Scientist: The target is a bacterial type II toxin-antitoxin system PemK/MazF family toxin: MSFPRRGEVFWGLGKKKICPFLVVSNDQGNRYSGDVVVIPGTTQKTDMVYPIEVLVTKGFSTPTKFQADSIFTIGKEELGEKITELSLDIMANVNTALQIELNLE

The starting minibinder is: SEAYRREEDRALAAFAARILRNVARENPRFAGISPEEVDELLPDFISEVLQMVAEGGDEDDFFPEAVNGKSMFQRVRDLAERYLSAFAPAQQ

Colleague: All structures and outcomes here are computed predictions, not laboratory measurements.

Scientist: Binder Glu8 touches target Trp11 and Ile18 and forms a salt bridge with Lys17. Could glutamine in its place give a tighter hold?

Colleague: Yes, a tighter predicted hold, making this variant the incumbent. Glutamine keeps the packing and trades the salt bridge for a hydrogen bond to the target's Ile18 backbone. Its amide can donate hydrogen bonds, unlike glutamate, which may explain the gain.

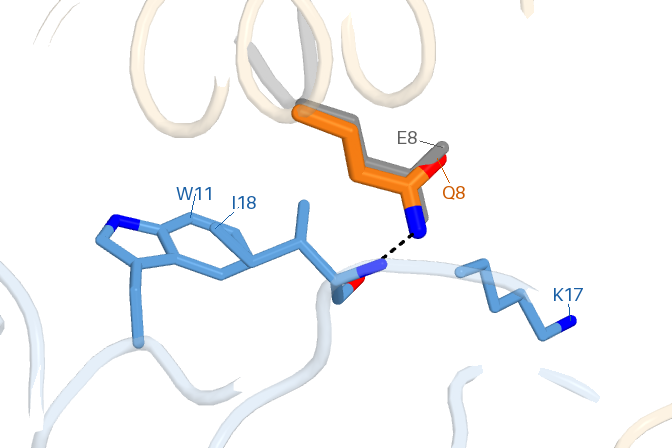
Glutamine (orange) in place of Glu8 (gray), with target Trp11, Lys17 and Ile18 (blue). Each close-up shows one of several predicted models, with close polar atoms joined by dashes; a bond that most other predictions lack is treated as absent in the text.

Scientist: Binder Glu7 and Gln8 contact target Trp11, Glu7 hydrogen-bonds to target Ser61, and binder Asp58 grazes target Lys17. Will phenylalanine in place of Glu7 and Asp58, with methionine in place of Gln8, let the binder engage more strongly?

Colleague: No, far less strongly in the prediction. No reliable pose emerges to explain why.

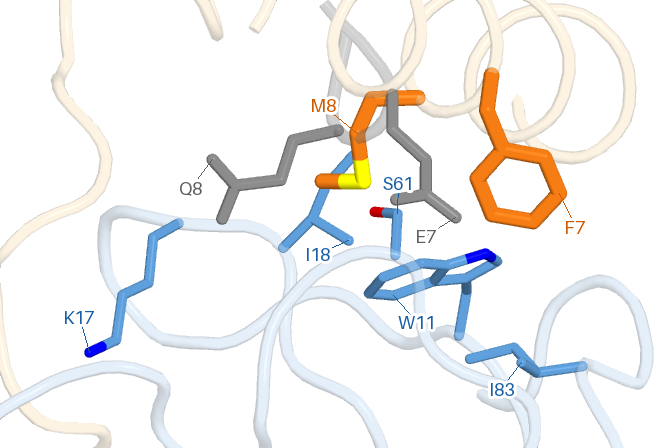
Methionine in place of Gln8 and phenylalanine in place of Glu7, with target Trp11, Ile18 and Ser61.

Scientist: Binder Glu59 skims target Lys17, while Phe73 rests against target Glu77 and Glu78. How do glutamine in place of Glu59 and aspartate in place of Phe73 alter recognition?

Colleague: Predicted recognition worsens sharply. Asp73 retains only the Glu78 contact; a small acid probably suits that acidic patch poorly, though neither mutation is isolated.

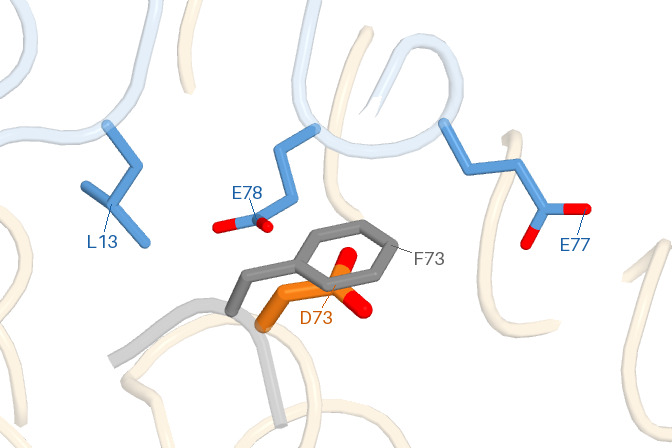
Aspartate in place of Phe73, with target Leu13, Glu77 and Glu78.

Scientist: Binder Leu12 touches target Leu13 and Ile18, and Pro64 meets target Phe72. Weaker or stronger: tyrosine in place of Glu7, aspartate of Leu12, valine of Glu59 and asparagine of Pro64?

Colleague: Much weaker, as modelled. Without a dependable pose, lost hydrophobic packing is only a guess.

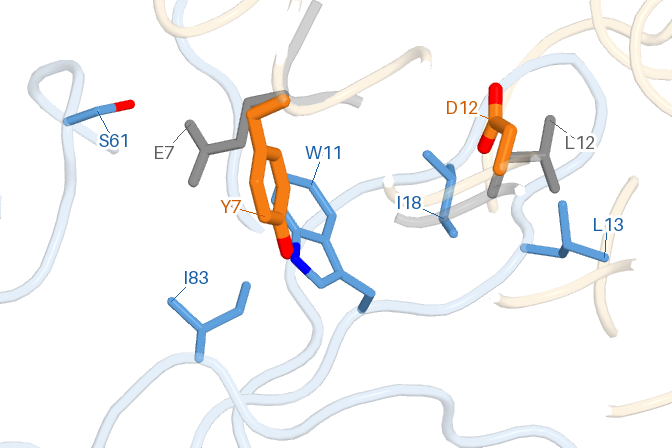
Tyrosine in place of Glu7 and aspartate in place of Leu12, overlaid on the incumbent's pose, with target Trp11, Leu13 and Ile18.

Scientist: Binder Phe63 lies against target Ser70 and Phe72. Is a variant with aspartate in its place, and histidine in place of Glu7, likely to gain or lose affinity?

Colleague: A large loss is predicted. Asp63 pairs with target Lys15, which loses its bridge to binder Asp61, and His7 hardly reaches target Trp11 or Ser61. Either disturbance could matter.

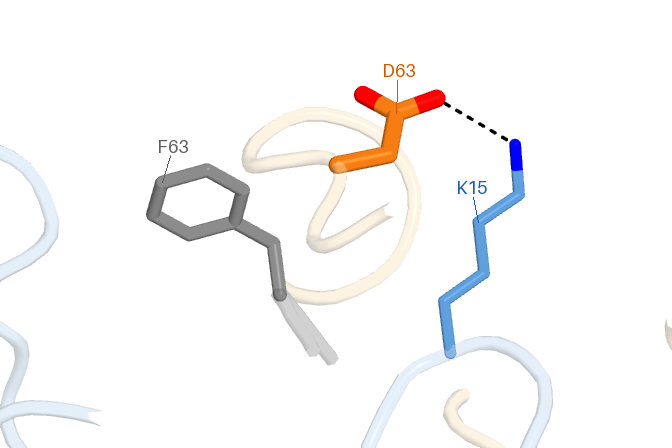
Aspartate in place of Phe63 near target Lys15, with the old binder overlaid on the new pose.

Scientist: Binder Leu12 sits against target Leu13 and Ile18, and binder Pro64 against target Phe72. Do asparagine in place of Leu12 and phenylalanine in place of Pro64 sacrifice binding strength?

Colleague: Yes, much of the predicted strength is sacrificed. Polar asparagine may suit its hydrophobic neighbours poorly, and phenylalanine may reshape the loop, but there is no trustworthy pose to confirm either.

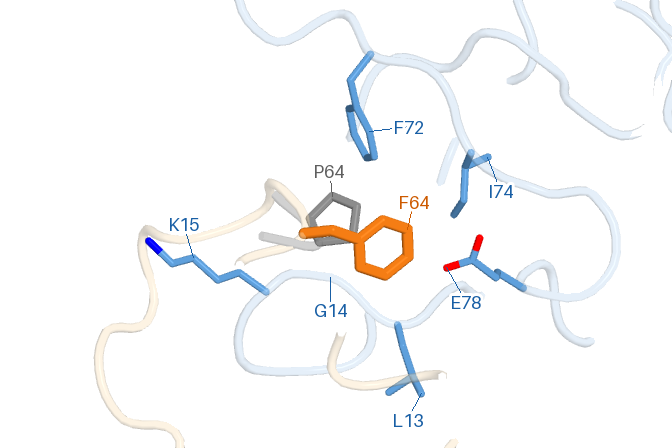
Phenylalanine in place of Pro64, with target Leu13, Lys15 and Phe72.

Scientist: In the binder's loop, Glu59 skims target Lys17, Phe63 meets target Ser70 and Phe72, and Val67 has no stable contact. Could aspartate in place of Glu59, threonine of Phe63 and glutamate of Val67 give a tighter hold?

Colleague: Yes, the modelled hold tightens, and all three carry forward. Asp59 contacts target Lys16 and makes a backbone hydrogen bond to Lys17, Thr63 brushes Lys15, and Glu67 has no steady partner. Closer engagement of these lysines may help, and the ring at 63 appears dispensable in this combination.

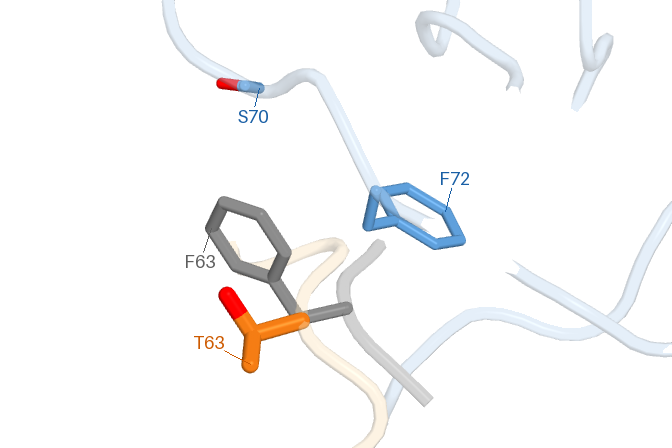
Threonine in place of Phe63, with target Ser70 and Phe72.

Scientist: Binder Phe15 touches target Leu13 and Glu78 through Gly80; Arg18 contacts target Leu79 and Gly80; Gly56 grazes target Lys16; Phe62 covers target Cys19, Pro40 and Thr42. Will leucine in place of Phe15, glutamine of Arg18, alanine of Gly56 and proline of Phe62 strengthen engagement?

Colleague: Yes, predicted engagement is stronger, and all four stay. Leu15 meets target Leu13 and Ile18, Gln18 keeps a hydrogen bond to Leu79's backbone, Ala56 adds packing and a backbone hydrogen bond to Lys16, and Pro62 rests on Pro40. Better hydrophobic fit and a stiffer loop may both contribute.

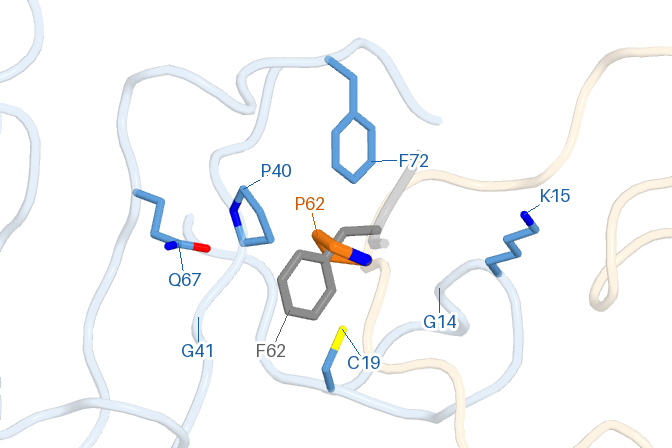
Proline in place of Phe62, with target Cys19, Pro40 and Gly41.

Scientist: Binder Tyr4 touches target Trp11 and Thr43, and Met72 meets target Leu13. How do phenylalanine in place of Tyr4, leucine of Pro64 and tryptophan of Met72 alter recognition?

Colleague: Computed recognition is far worse. Phe4 keeps its packing, but Leu64 leaves target Phe72. Trp72 reaches target Lys15 and Lys16 while binder Asp59 and Asp61 lose contacts there, suggesting a displaced loop.

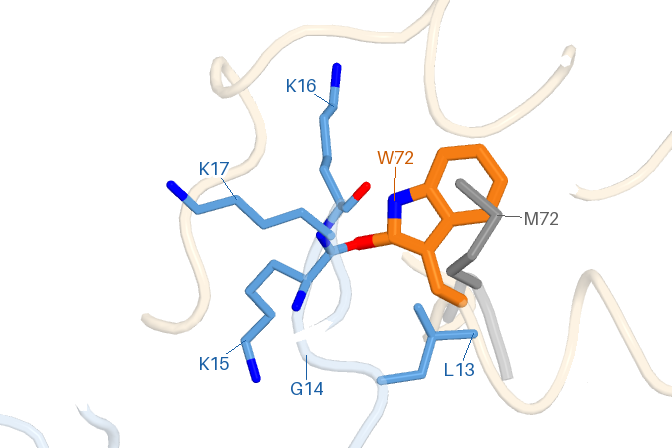
Tryptophan in place of Met72, with target Leu13, Lys15 and Lys16.

Scientist: Binder Glu65 only brushes target Lys15, and Ser71 has no steady partner. Weaker or stronger: the binder with glutamine in place of Glu65 and threonine in place of Ser71?

Colleague: Stronger in the prediction, giving a new incumbent. Gln65 settles against target Lys15 and binder Thr63 against target Phe72, while Thr71 stays unengaged. The loop may sit better, though neither mutation earns sole credit.

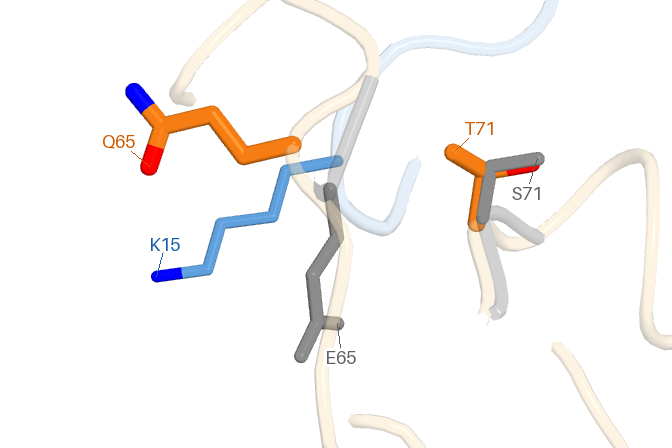
Glutamine in place of Glu65 and threonine in place of Ser71, with target Lys15.

Scientist: Binder Gly57 skims target Lys16 and Lys17. Would a variant with methionine in place of Glu7, glutamate of Ala56, aspartate of Gly57 and lysine of Phe73 gain or lose affinity?

Colleague: It is expected to lose a great deal. Asp57 and Lys73 form salt bridges with target Lys16 and Glu78, respectively. These apparently cannot offset the losses, including hydrogen bonds to target Ser61 and Lys16 and packing against Glu77.

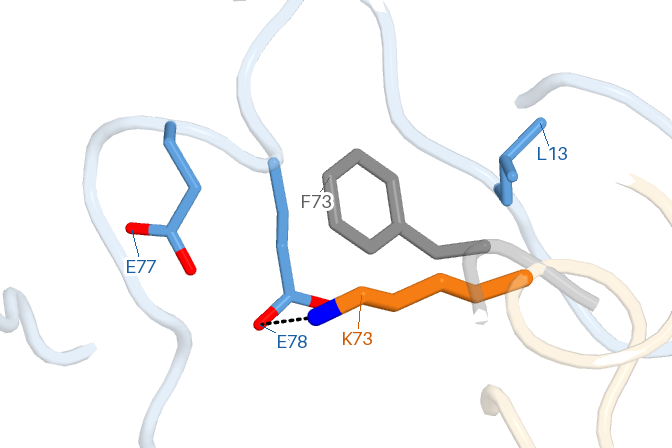
Lysine in place of Phe73, with target Leu13, Glu77 and Glu78.

Scientist: Binder Ala11, like Tyr4, sits against target Trp11. Do tryptophan in place of Tyr4, leucine of Ala11 and methionine of Gln65 sacrifice strength?

Colleague: Yes, predicted strength drops sharply. Leu11 touches target Trp11 and Ile18, but binder positions 4, 7 and 8 all leave Trp11, and Met65 scarcely reaches target Lys15. Extra bulk may unseat the first helix.

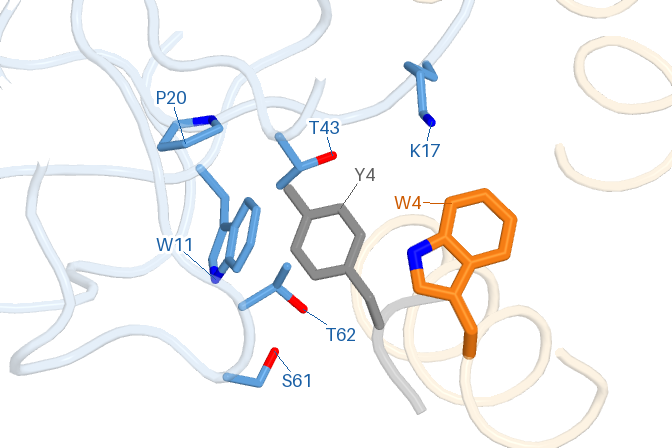
Tryptophan in place of Tyr4, with target Trp11, Lys17 and Thr43.

Scientist: Binder Glu67 now bridges to target Lys15 and Lys16, Asp58 bridges to target Lys17, and Gln74 has no steady partner. Could valine in place of Glu67 and glutamate in place of Asp58, Gln65 and Gln74 tighten the hold?

Colleague: No, the predicted hold is similar, and the incumbent stays. Glu58 keeps its bridge, and Glu65 and Val67 still touch target Lys15. The bridges from position 67 may be dispensable or compensated.

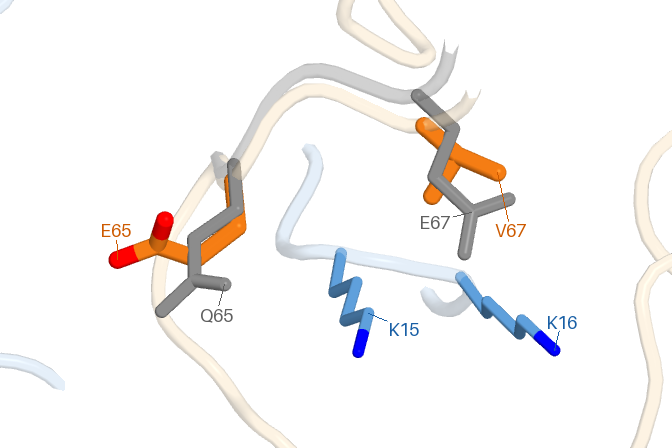
Valine in place of Glu67 and glutamate in place of Gln65, with target Lys15 and Lys16.

Scientist: Binder Asp59 pairs with target Lys15, whose backbone hydrogen-bonds to binder Asp61. Will glutamate in place of Asp59, glycine of Asp61 and leucine of Phe73 let the binder engage more strongly?

Colleague: No, less strongly, as computed. Glu59 and Gly61 lose those interactions, and Leu73 keeps target Glu78 but not Glu77. A floppier loop or reduced packing could be responsible.

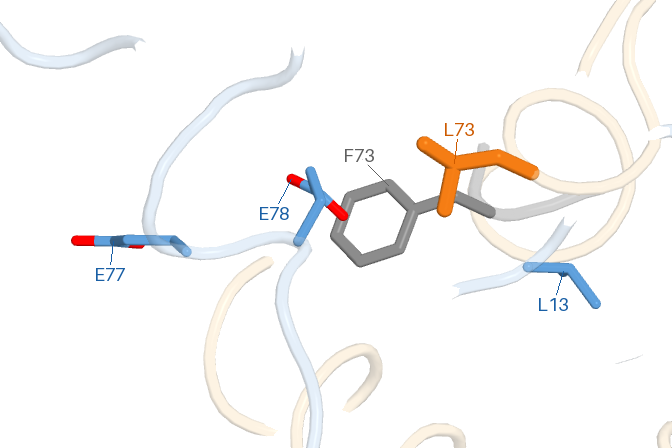
Leucine in place of Phe73, with target Leu13, Glu77 and Glu78.

Scientist: Binder Thr63 and Pro64 both touch target Phe72. How do tyrosine in place of Thr63, alanine of Pro64, valine of Glu67 and leucine of Met72 alter recognition?

Colleague: Modelled recognition worsens greatly. Leu72 reaches target Lys16 and Lys17, but Val67 disengages, and Tyr63 and Ala64 leave Phe72. Position 63 also loses its backbone bond to target Lys15, so the loop probably loses anchorage.

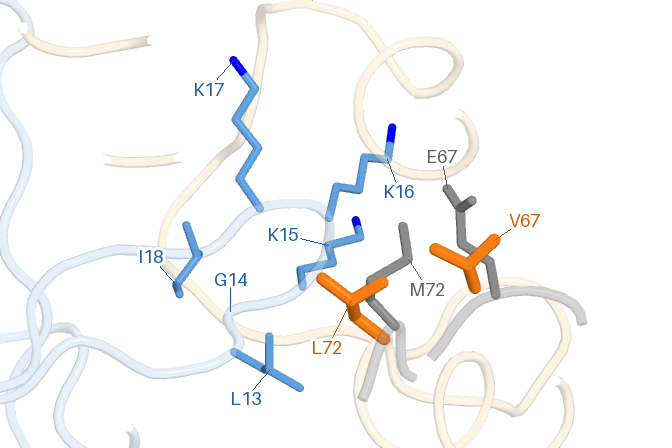
Leucine in place of Met72 and valine in place of Glu67, with target Leu13, Lys15 and Lys16.

Scientist: Binder Gln8, Ala11 and Leu15 together cover target Trp11, Leu13 and Ile18. Weaker or stronger: valine in place of Gln8, aspartate of Ala11 and isoleucine of Leu15?

Colleague: Much weaker in the prediction. Val8 cannot hydrogen-bond through its side chain, and Ile15 trades target Leu13 for Trp11. Asp11 hydrogen-bonds to Trp11 but approaches target Glu81, plausibly causing repulsion.

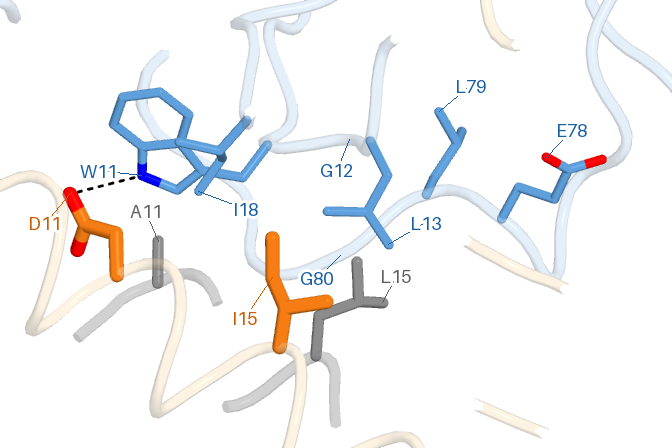
Isoleucine in place of Leu15 and aspartate in place of Ala11, with target Trp11, Leu13 and Ile18.

Scientist: Binder Pro62 rests against target Cys19 and Pro40. Would a variant with tyrosine in place of Glu7, valine of Ala11 and glutamate of Pro62 gain or lose affinity?

Colleague: Predicted affinity falls steeply. Glu62 adds bonds to target Lys17 and Thr42. Tyr7 and Val11 contact target Trp11 while binder Tyr4 and Gln8 lose it, again suggesting crowding.

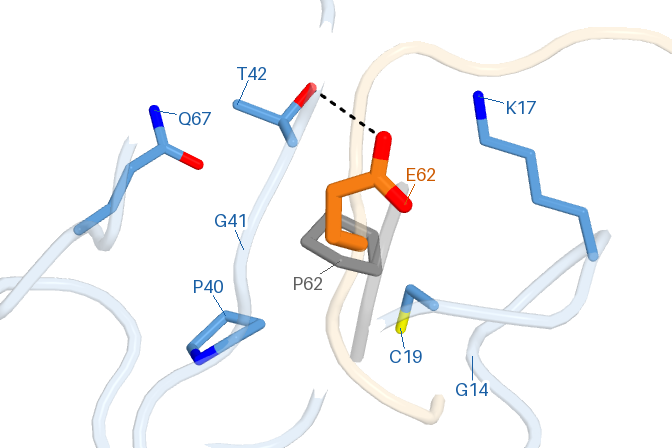
Glutamate in place of Pro62, with target Lys17, Cys19, Pro40 and Thr42.

Scientist: Which design leads overall?

Colleague: The incumbent carrying Gln8, Leu15, Gln18, Ala56, Asp59, Pro62, Thr63, Gln65, Glu67 and Thr71, predicted to bind far better than the start: SEAYRREQDRALAALAAQILRNVARENPRFAGISPEEVDELLPDFISEVLQMVAEAGDDDDPTPQAENGKTMFQRVRDLAERYLSAFAPAQQ

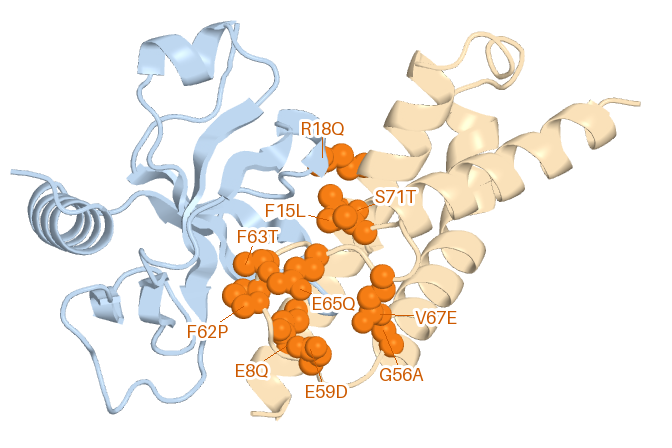
The final complex, with the target pale blue, the binder pale orange and side chains differing from the start as orange spheres.

Scientist: What does this target want from a binder?

Colleague: The predictions favor a helix fitted over target Trp11, Leu13 and Ile18, with the binder supplying aromatic Tyr4, hydrogen-bonding Glu7 and Gln8, small Ala11, and leucines at 12 and 15. They also favor an acidic loop offering salt bridges and backbone hydrogen bonds to target Lys15 through Lys17. Binder Pro62 meets target Pro40, Thr63 and Pro64 meet target Phe72, Met72 meets target Leu13, and Phe73 lies across target Glu77 and Glu78.

Most mutations come in groups, so individual preferences are tentative. Still, the predictions argue against replacing binder Glu7, Leu12, Pro64 or Phe73, enlarging Ala11, or adding salt bridges at the expense of packing and backbone bonds.